Nanobody design against an ArsR/SmtB family metalloregulator

A histidine on one of the target's strands is the landmark of this site, with a proline-bearing loop to either side and a helical surface nearby. The target is a metalloregulator ArsR/SmtB family transcription factor from Gammaproteobacteria, and the binder is a 112-residue nanobody. All structures here are computed, and every verdict on binding is a prediction drawn from the modeled interface, not a measurement.

Target sequence: MNQIDISPLALFKCLAQDTRLKTLLLLSEKGPLCVCDLTESLKLSQPKISRHLADLRACQLVTDERRGKWVYYHLNPALPHWVTSVLNTTLNNNSEYLGEALSQLCCATTCD

Starting nanobody: EVQLVESGGGLVQAGGSLRLSCVASGITLSDGLMAWYRQPPGNERDWVATIHSSWLAYADSVKGRFTVSRDNAKNTLYLQMNSLEPEDTATYYCWDFRYDIWGQGTLVTVSS

Folding the sequences together gives this model.
């Protein structure tokens, strides 16, 4: 997997949606998560989560990997450093934004 | 103060092996997102490998030859490099997502 190039406008257009931004930040913090983890964390239906994950994948912000019967999502490791810096800075300076989602995730059973 | 220090670089003949170490201080390296990058002479820094929790990813150019791992007891990230080629000649850097910090790098030179 080679490093990708994403324009600033493309990045921020993709992240200009509450669920997509929260999902990407959760993946950056927690690592691989499946749709069931995200439905528990964000309190949204599986079809809605799956649609936002598809949008994030189309933006090249996430990748997926099948592990047995489950698909796990992760921050795309090929993203350029300036993108990961935006995510890192957002996480470190906006703890309240993810606070409830993170607390709900820590109590959730991971997809096996 | 959070600091990353790479070591283990050196001169090696093609086909040889090296193990790089990245020792962290000021933080615990448990499950966080970390990666190895390399900068060949006169070129940009390229992604090599990523570890996040149990998830591993590799650039196509190193897949099957390089292995990233983490030893939490020693607070150290490793890159095992096998079957080295002259094209692997670069300064290798470890990187931590949470703190957005790089080590100073360790030079690997692979001679034919």
């Amino acid at each position: 997997m080679n490093q990708i190039d994403i324009s600033p406008l493309a990045l921020f257009k993709c992240l200009a949606q509450d669920t997509r931004l929260k999902t990407l930040l959760l993946l950056s913090e927690k690592g691989p998560l499946c749709v069931c983890d995200l439905t528990e964390s964000l309190k949204l239906s599986q079809p809605k989560i799956s649609r936002h994950l598809a949008d994030l994948r189309a933006c090249q912000l996430v990748t997926d990997e099948r592990r047995g019967k489950w698909v796990y999502y992760h921050l795309n490791p090929a993203l350029p450093h300036w993108v990961t810096s935006v995510l890192n800075t957002t996480l470190n300076n906006n703890s309240e934004y993810l606070g409830e989602a993170l607390s709900q995730l820590c109590c959730a059973t991971t997809c096996d | 103060e959070v600091q990353l220090v790479e070591s283990g670089g050196g001169l090696v003949q093609a086909g040889g092996s090296l193990r790089l170490s990245c020792v962290a201080s000021g933080i615990t390296l448990s499950d966080g997102l970390m990666a190895w990058y390399r900068q060949p002479p006169g070129n940009e820094r390229d992604w090599v490998a990523t570890i996040h929790s149990s998830w591993l990813a590799y650039a196509d150019s190193v897949k099957g030859r390089f292995t990233v791992s983490r030893d939490n007891a020693k607070n150290t990230l490793y890159l095992q490099m096998n079957s080295l080629e002259p094209e692997d000649t670069a300064t290798y850097y470890c990187w931590d997502f949470r703190y957005d910090i790089w080590g100073q790098g360790t030079l690997v030179t692979v001679s034919s």

Residues are numbered sequentially along each chain, without an antibody numbering scheme. At the start, the nanobody's CDR2 lies over the target's histidine, His74, and the prolines Pro32 and Pro77. CDR3 meets the helical stretch from His81 to Asn92 and reaches Glu29. Each design makes one mutation to the reference, the best design up to that point, and is compared with it.

W55L, in CDR2, is predicted to improve binding. The tryptophan rests against the target's Pro32, His74 and Pro77 and donates a hydrogen bond to Glu65. Leucine keeps only the contacts with Pro32 and His74, and the backbone of the binder's Arg98 also loses its hydrogen bond to the target's Asn88. These losses do not explain a gain, though a smaller hydrophobic side chain may fit more comfortably than the bulky indole. This design becomes the reference.

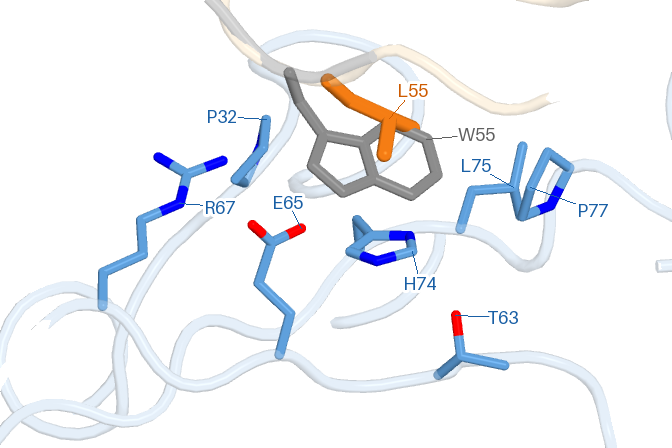
W55L near the target's Pro32, Glu65, His74 and Pro77, with the old side chain in gray, the new one in orange and target residues in blue. Here and below, any dashes link polar atoms that lie close in one sampled model; the description keeps to bonds found in a majority of the models.

R98L, in CDR3, ranks worse. Arginine forms a salt bridge with the target's Glu29 and hydrogen-bonds to Asn92 through both side chain and backbone. Leucine retains just the backbone bond, and the binder's His52 loses a hydrogen bond to the backbone of the target's Ser28. The likely cost is leaving an acidic, polar patch without its charged partner. Arg98 stays.

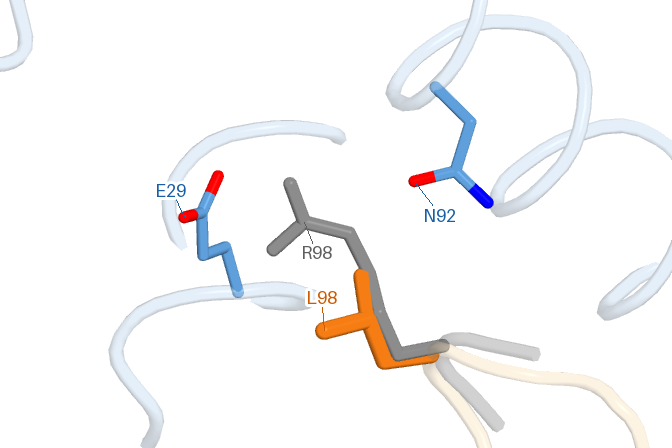
R98L beside the target's Glu29 and Asn92.

With L55I, predicted binding is essentially unchanged. Isoleucine covers the target's Pro32 and His74 as leucine does, and also touches Glu65. Elsewhere, the binder's Trp47 shifts from Pro77 to Gln3, its Thr50 bonds to the backbone of Pro77, and its Arg98 regains the backbone bond to Asn88. The rearrangements bring no net benefit, which suggests that either aliphatic shape serves equally well. The reference keeps leucine.

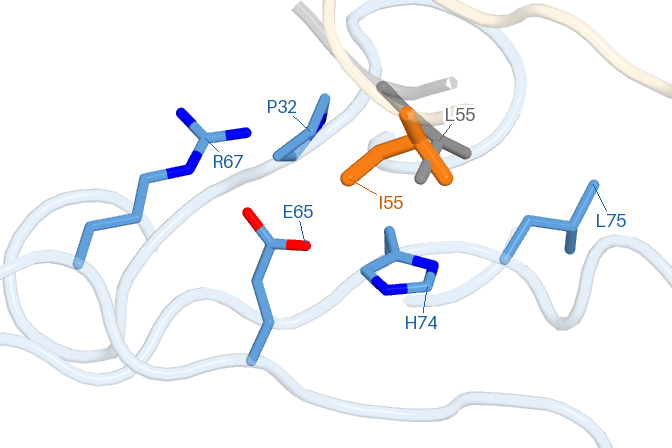
L55I with the target's Pro32, Glu65 and His74.

D100N, in CDR3, ranks about the same as the reference. Aspartate hydrogen-bonds to the target's His81 and Ser85 and lies against Asn88. Asparagine preserves both bonds but drops the Asn88 contact, while the backbone of the binder's Arg98 bonds to that residue again. Since a neutral amide of similar shape does the job, the negative charge appears dispensable. Asp100 is retained.

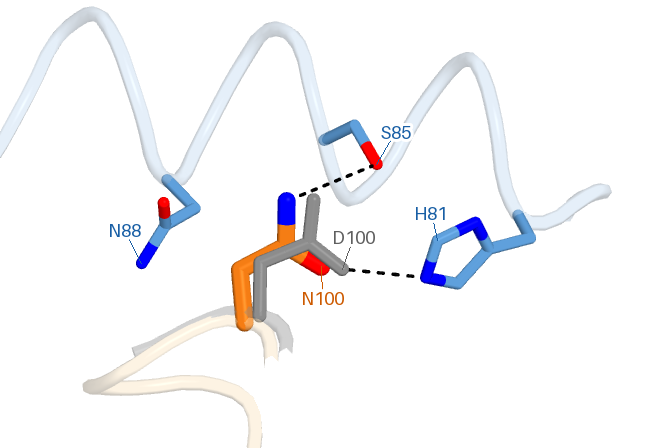
D100N facing the target's His81, Ser85 and Asn88.

Y58E, in CDR2, is expected to reduce affinity. With tyrosine here, the binder's main chain hydrogen-bonds to the main chain of the target's Met1, whereas glutamate makes no lasting contact with the target. A backbone bond needs no particular side chain, so the effect is probably indirect: tyrosine may help hold this segment in position. The mutation is dropped.

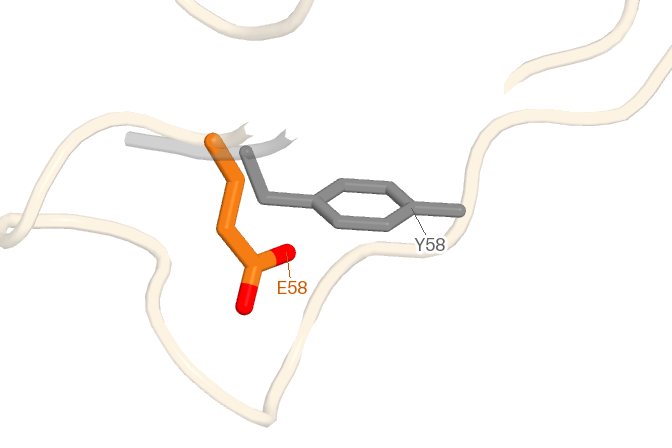
Y58E, with no target residue near enough to be drawn.

W95N, in CDR3, makes the nanobody far less likely to bind, by the model. In the reference, the tryptophan lies against the target's His81 and Thr84 and hydrogen-bonds to His81. With asparagine, the nanobody can no longer be placed reliably on the target. A small amide can form hydrogen bonds, but presumably cannot replace the broad ring surface that meets this helix. Trp95 remains.

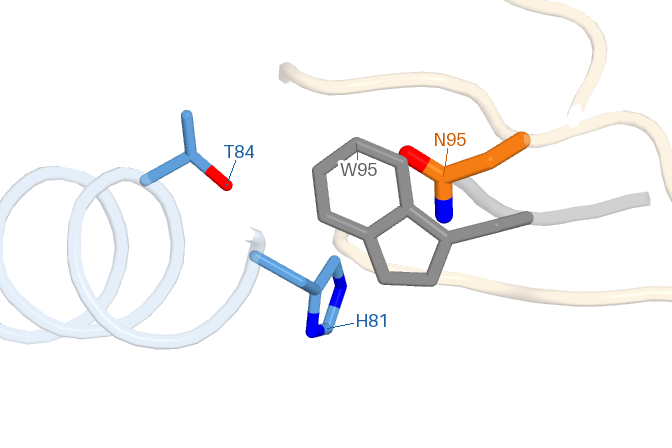
W95N next to the target's His81 and Thr84.

Predicted binding is reduced by D100S. Serine only grazes the target's Ser85 and Asn88, and aspartate's hydrogen bonds to His81 and Ser85 are gone. The backbone bond from the binder's Arg98 to Asn88 returns without making up the difference. Serine is polar, but seems too short to reach the partners that aspartate and asparagine engage. The reference is unchanged.

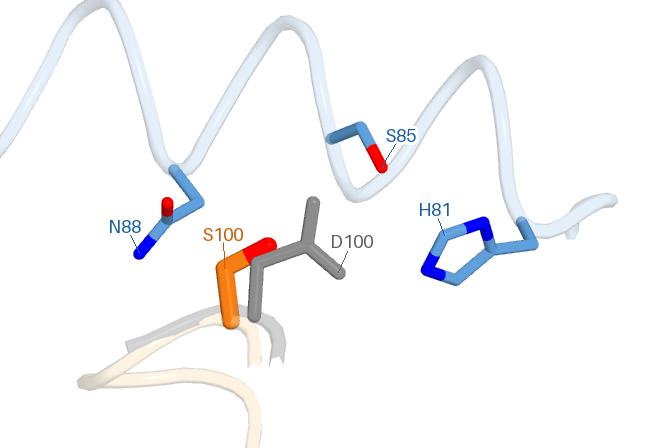
D100S with the target's His81, Ser85 and Asn88.

D100L is predicted to impair binding. Leucine leans on the target's Ser85 and Asn88, but its side chain cannot reproduce the hydrogen bonds to His81 and Ser85. The binder's Arg98 recovers its backbone bond to Asn88, while its Tyr58 loses the one to Met1. Together with serine, this suggests that the position needs both reach and a polar tip. Aspartate stays in place.

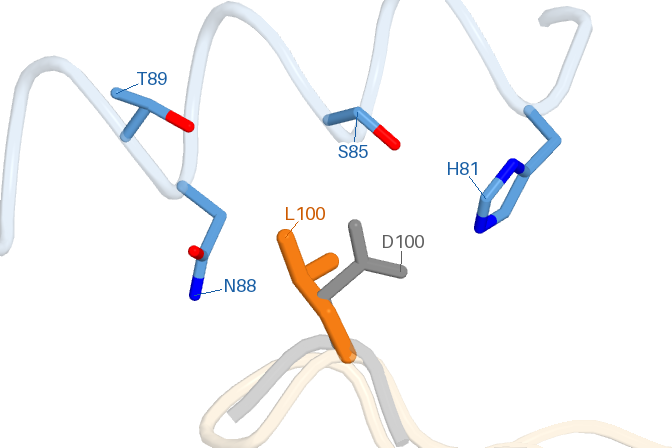
D100L among the target's His81, Ser85, Asn88 and Thr89.

W95T ranks far worse. The tryptophan's ring contacts with the target's His81 and Thr84 are removed, along with its hydrogen bond, and no dependable arrangement of the complex emerges. Two different small polar residues now give the same result, pointing to a need for the large ring, whether to cover the helix or to support CDR3. The reference keeps Trp95.

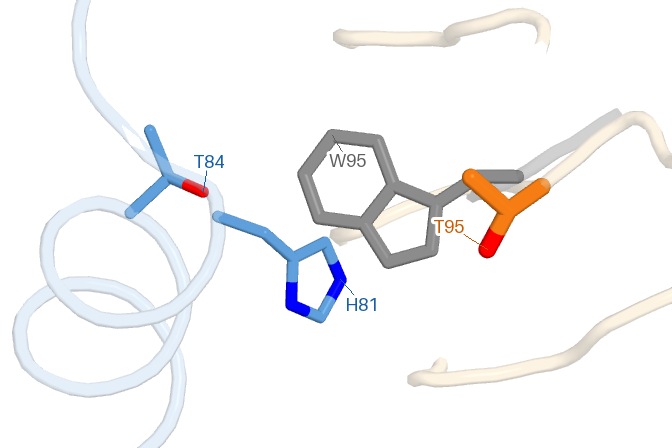
W95T beside the target's His81 and Thr84.

G32R, in CDR1, is expected to enhance affinity. Neither the glycine nor the arginine holds a persistent contact with the target. Elsewhere, the binder's Arg98 settles against Leu91, while its Trp95 loses the hydrogen bond to His81, its Asp100 loses the one to Ser85, and its Trp102 moves off His81. The contacts offer no clear explanation. Replacing glycine may stiffen the loop, or the added charge may matter, but this design cannot distinguish the two. It becomes the new reference.

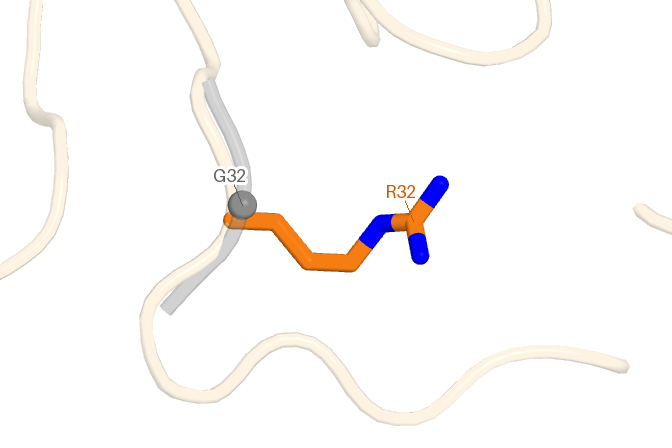
G32R, with no target residue close enough to appear.

R98I sharply reduces predicted binding. Isoleucine gives up the salt bridge to the target's Glu29, the side-chain hydrogen bond to Asn92 and the new contact with Leu91, leaving the backbone bond to Asn92. The binder's Asp100 bonds to Ser85 again, to little avail. As with leucine, a short hydrophobic residue seems a poor substitute for arginine, which offers both a long nonpolar stem and a charged tip. Arg98 is kept.

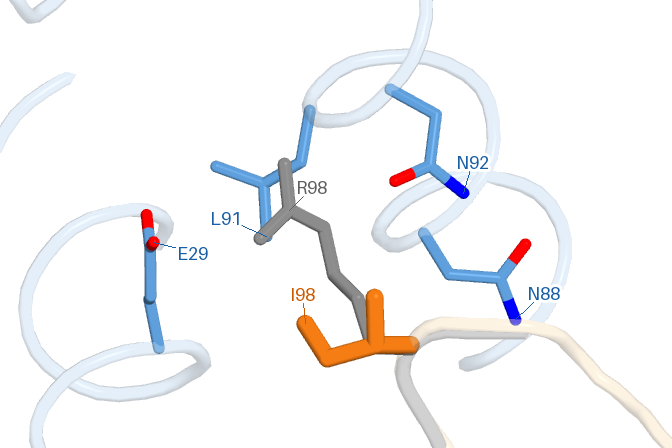
R98I near the target's Glu29, Asn88, Leu91 and Asn92.

A57Q, in CDR2, leaves the nanobody less likely to bind, by the model. Alanine's methyl group sits against the target's Pro77. Glutamine keeps that contact and extends to His74, but the binder's Thr50 loses its own contact with Pro77. The larger polar side chain may disturb a close fit around the proline ring. The reference retains alanine.

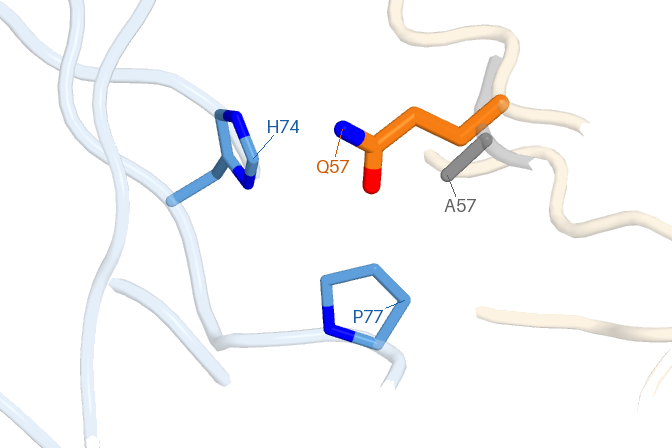
A57Q with the target's His74 and Pro77.

For D100R, the expected affinity is greatly reduced. Aspartate in the current reference hydrogen-bonds to the target's His81, and with arginine the model finds no trustworthy placement for the nanobody. Because neutral asparagine is tolerated, losing the negative charge is unlikely to be the whole cause. Arginine's length, its positive charge or both probably suit this spot poorly. The mutation is set aside.

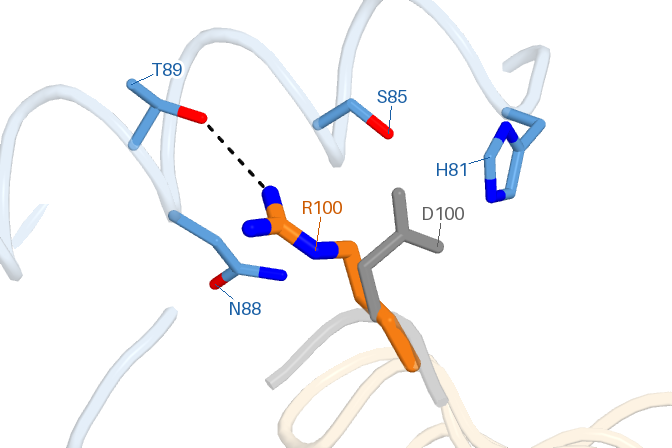
D100R facing the target's His81, Ser85, Asn88 and Thr89.

A57N ranks far below the reference. Asparagine still touches the target's Pro77, as alanine does. The binder's Ser54 loses its hydrogen bond to the target's Arg67, while its Asp100 regains the bond to Ser85. An amide has little to gain from a proline ring and may push CDR2 out of position, although the contacts only partly account for so large a drop. Ala57 stays.

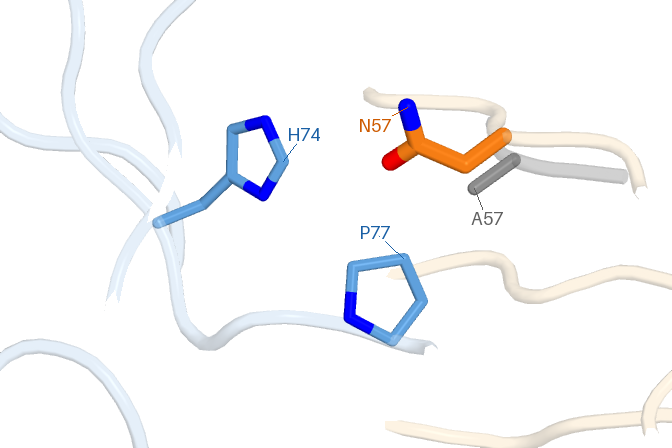
A57N next to the target's His74 and Pro77.

A57T is predicted to impair binding severely. Threonine maintains the contact with the target's Pro77, but the binder's Thr50 loses it, as happens with glutamine. All three replacements are larger and more polar than alanine, so a tight nonpolar space is a reasonable inference. Size alone does not set the penalty, since glutamine is the largest and costs the least. Alanine is kept.

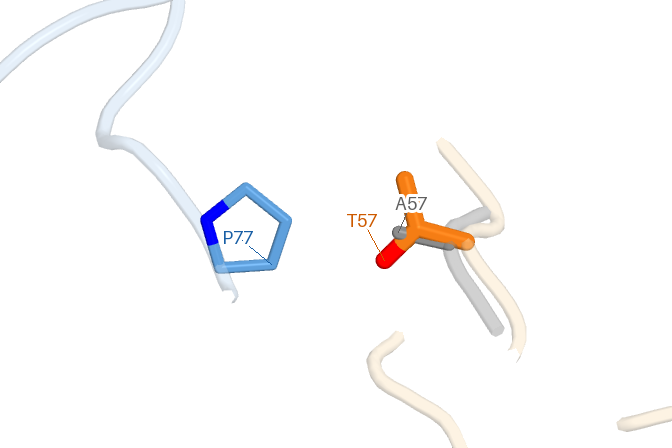
A57T beside the target's Pro77.

With L55Y, predicted binding is improved. Tyrosine keeps leucine's contacts with the target's Pro32 and His74, extends to Pro77 and hydrogen-bonds to Thr63. The binder's Leu33 now touches His74, and its His52 bonds to His74 and the backbone of Glu29 in place of the backbone of Ser28. Tryptophan also spans both prolines and the histidine, so coverage alone is unlikely to be the reason. The slimmer ring, with a hydroxyl that reaches Thr63, probably fits better. This design takes over as the reference.

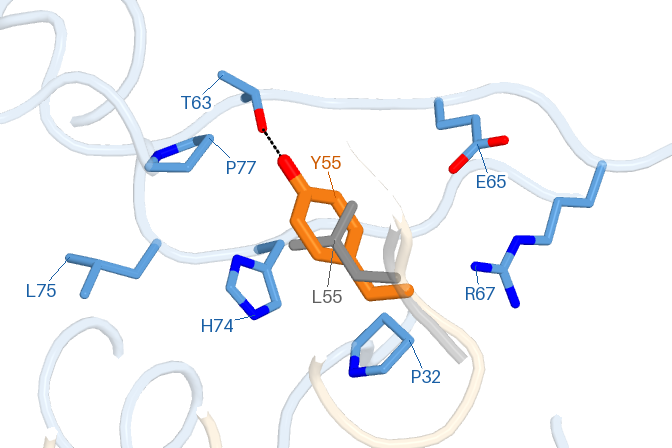
L55Y among the target's Pro32, Thr63, His74 and Pro77.

D100Y ranks much worse. Aspartate lies against the target's His81 and hydrogen-bonds to it, whereas the tyrosine design yields no credible model of the complex. Tyrosine has a polar tip, but carries it on a large, rigid ring. As with arginine, the side chain is probably too big for the space beside this helix. Asp100 remains.

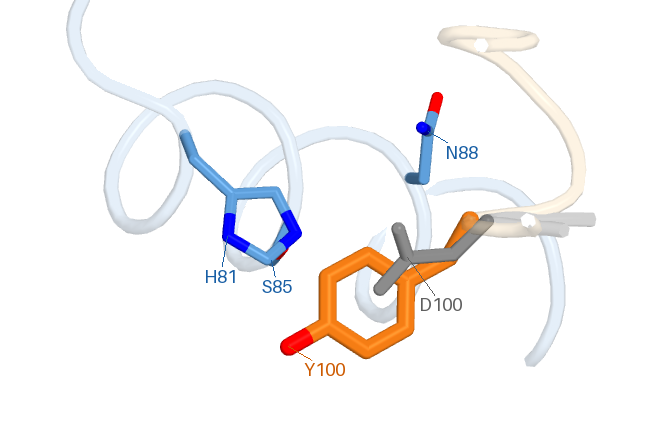
D100Y with the target's His81, Ser85 and Asn88.

Y55R is expected to reduce affinity by a wide margin. Arginine touches and hydrogen-bonds to the target's His74, but gives up tyrosine's contacts with Pro32 and Pro77 and its bond to Thr63. The binder's Leu33 and His52 both lose their hold on His74 as well. A flexible, charged side chain seems unable to supply the hydrophobic surface that every other residue tried here presents to Pro32. The reference keeps tyrosine.

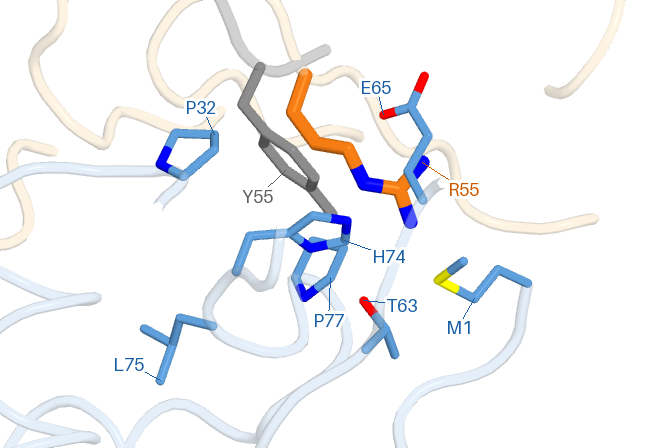
Y55R near the target's Pro32, Thr63, Glu65, His74 and Pro77.

The best design overall is the one made by L55Y. It differs from the start by G32R and W55Y, the latter reached by way of leucine. It ranks far better than the starting nanobody, and its interface is predicted with confidence.

Final nanobody: EVQLVESGGGLVQAGGSLRLSCVASGITLSDRLMAWYRQPPGNERDWVATIHSSYLAYADSVKGRFTVSRDNAKNTLYLQMNSLEPEDTATYYCWDFRYDIWGQGTLVTVSS

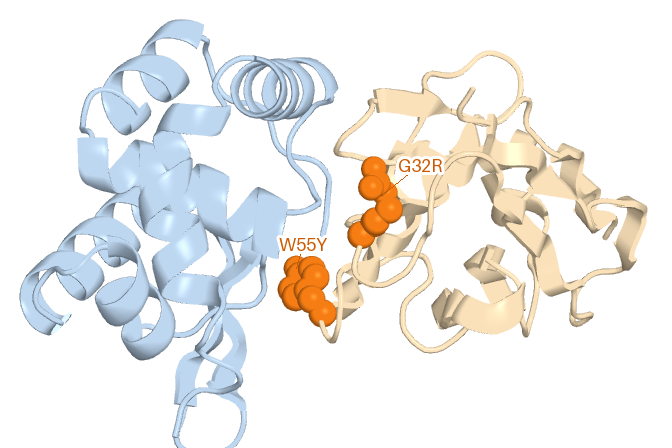
The whole final complex, with the target in pale blue, the binder in pale orange and the side chains that differ from the start as orange spheres.

On the surface around the target's His74, the predictions favor a closely fitted CDR2. Binder position 55 does best with tyrosine, which spans Pro32, His74 and Pro77 and bonds to Thr63. Leucine and isoleucine come next, ahead of tryptophan. Position 57 does best as alanine against Pro77, and tyrosine is preferred to glutamate at 58, where the backbone meets Met1. In CDR1, arginine is favored over glycine at 32, despite having no lasting target contact.

Along the helices, the predictions favor tryptophan at binder position 95 against Thr84, arginine at 98 to engage Glu29, Leu91 and Asn92, and a compact hydrogen-bonding residue at 100 facing His81, with aspartate and asparagine about equal. The binder's His52, against His74, and Phe97, against Ser28, Thr84, Leu87, Asn88 and Leu91, also carry much of the modeled interface, though neither is varied here. The changes that the predictions disfavor are arginine at 55, larger polar residues at 57, small polar residues at 95, aliphatic residues at 98, and anything too short, nonpolar or bulky at 100.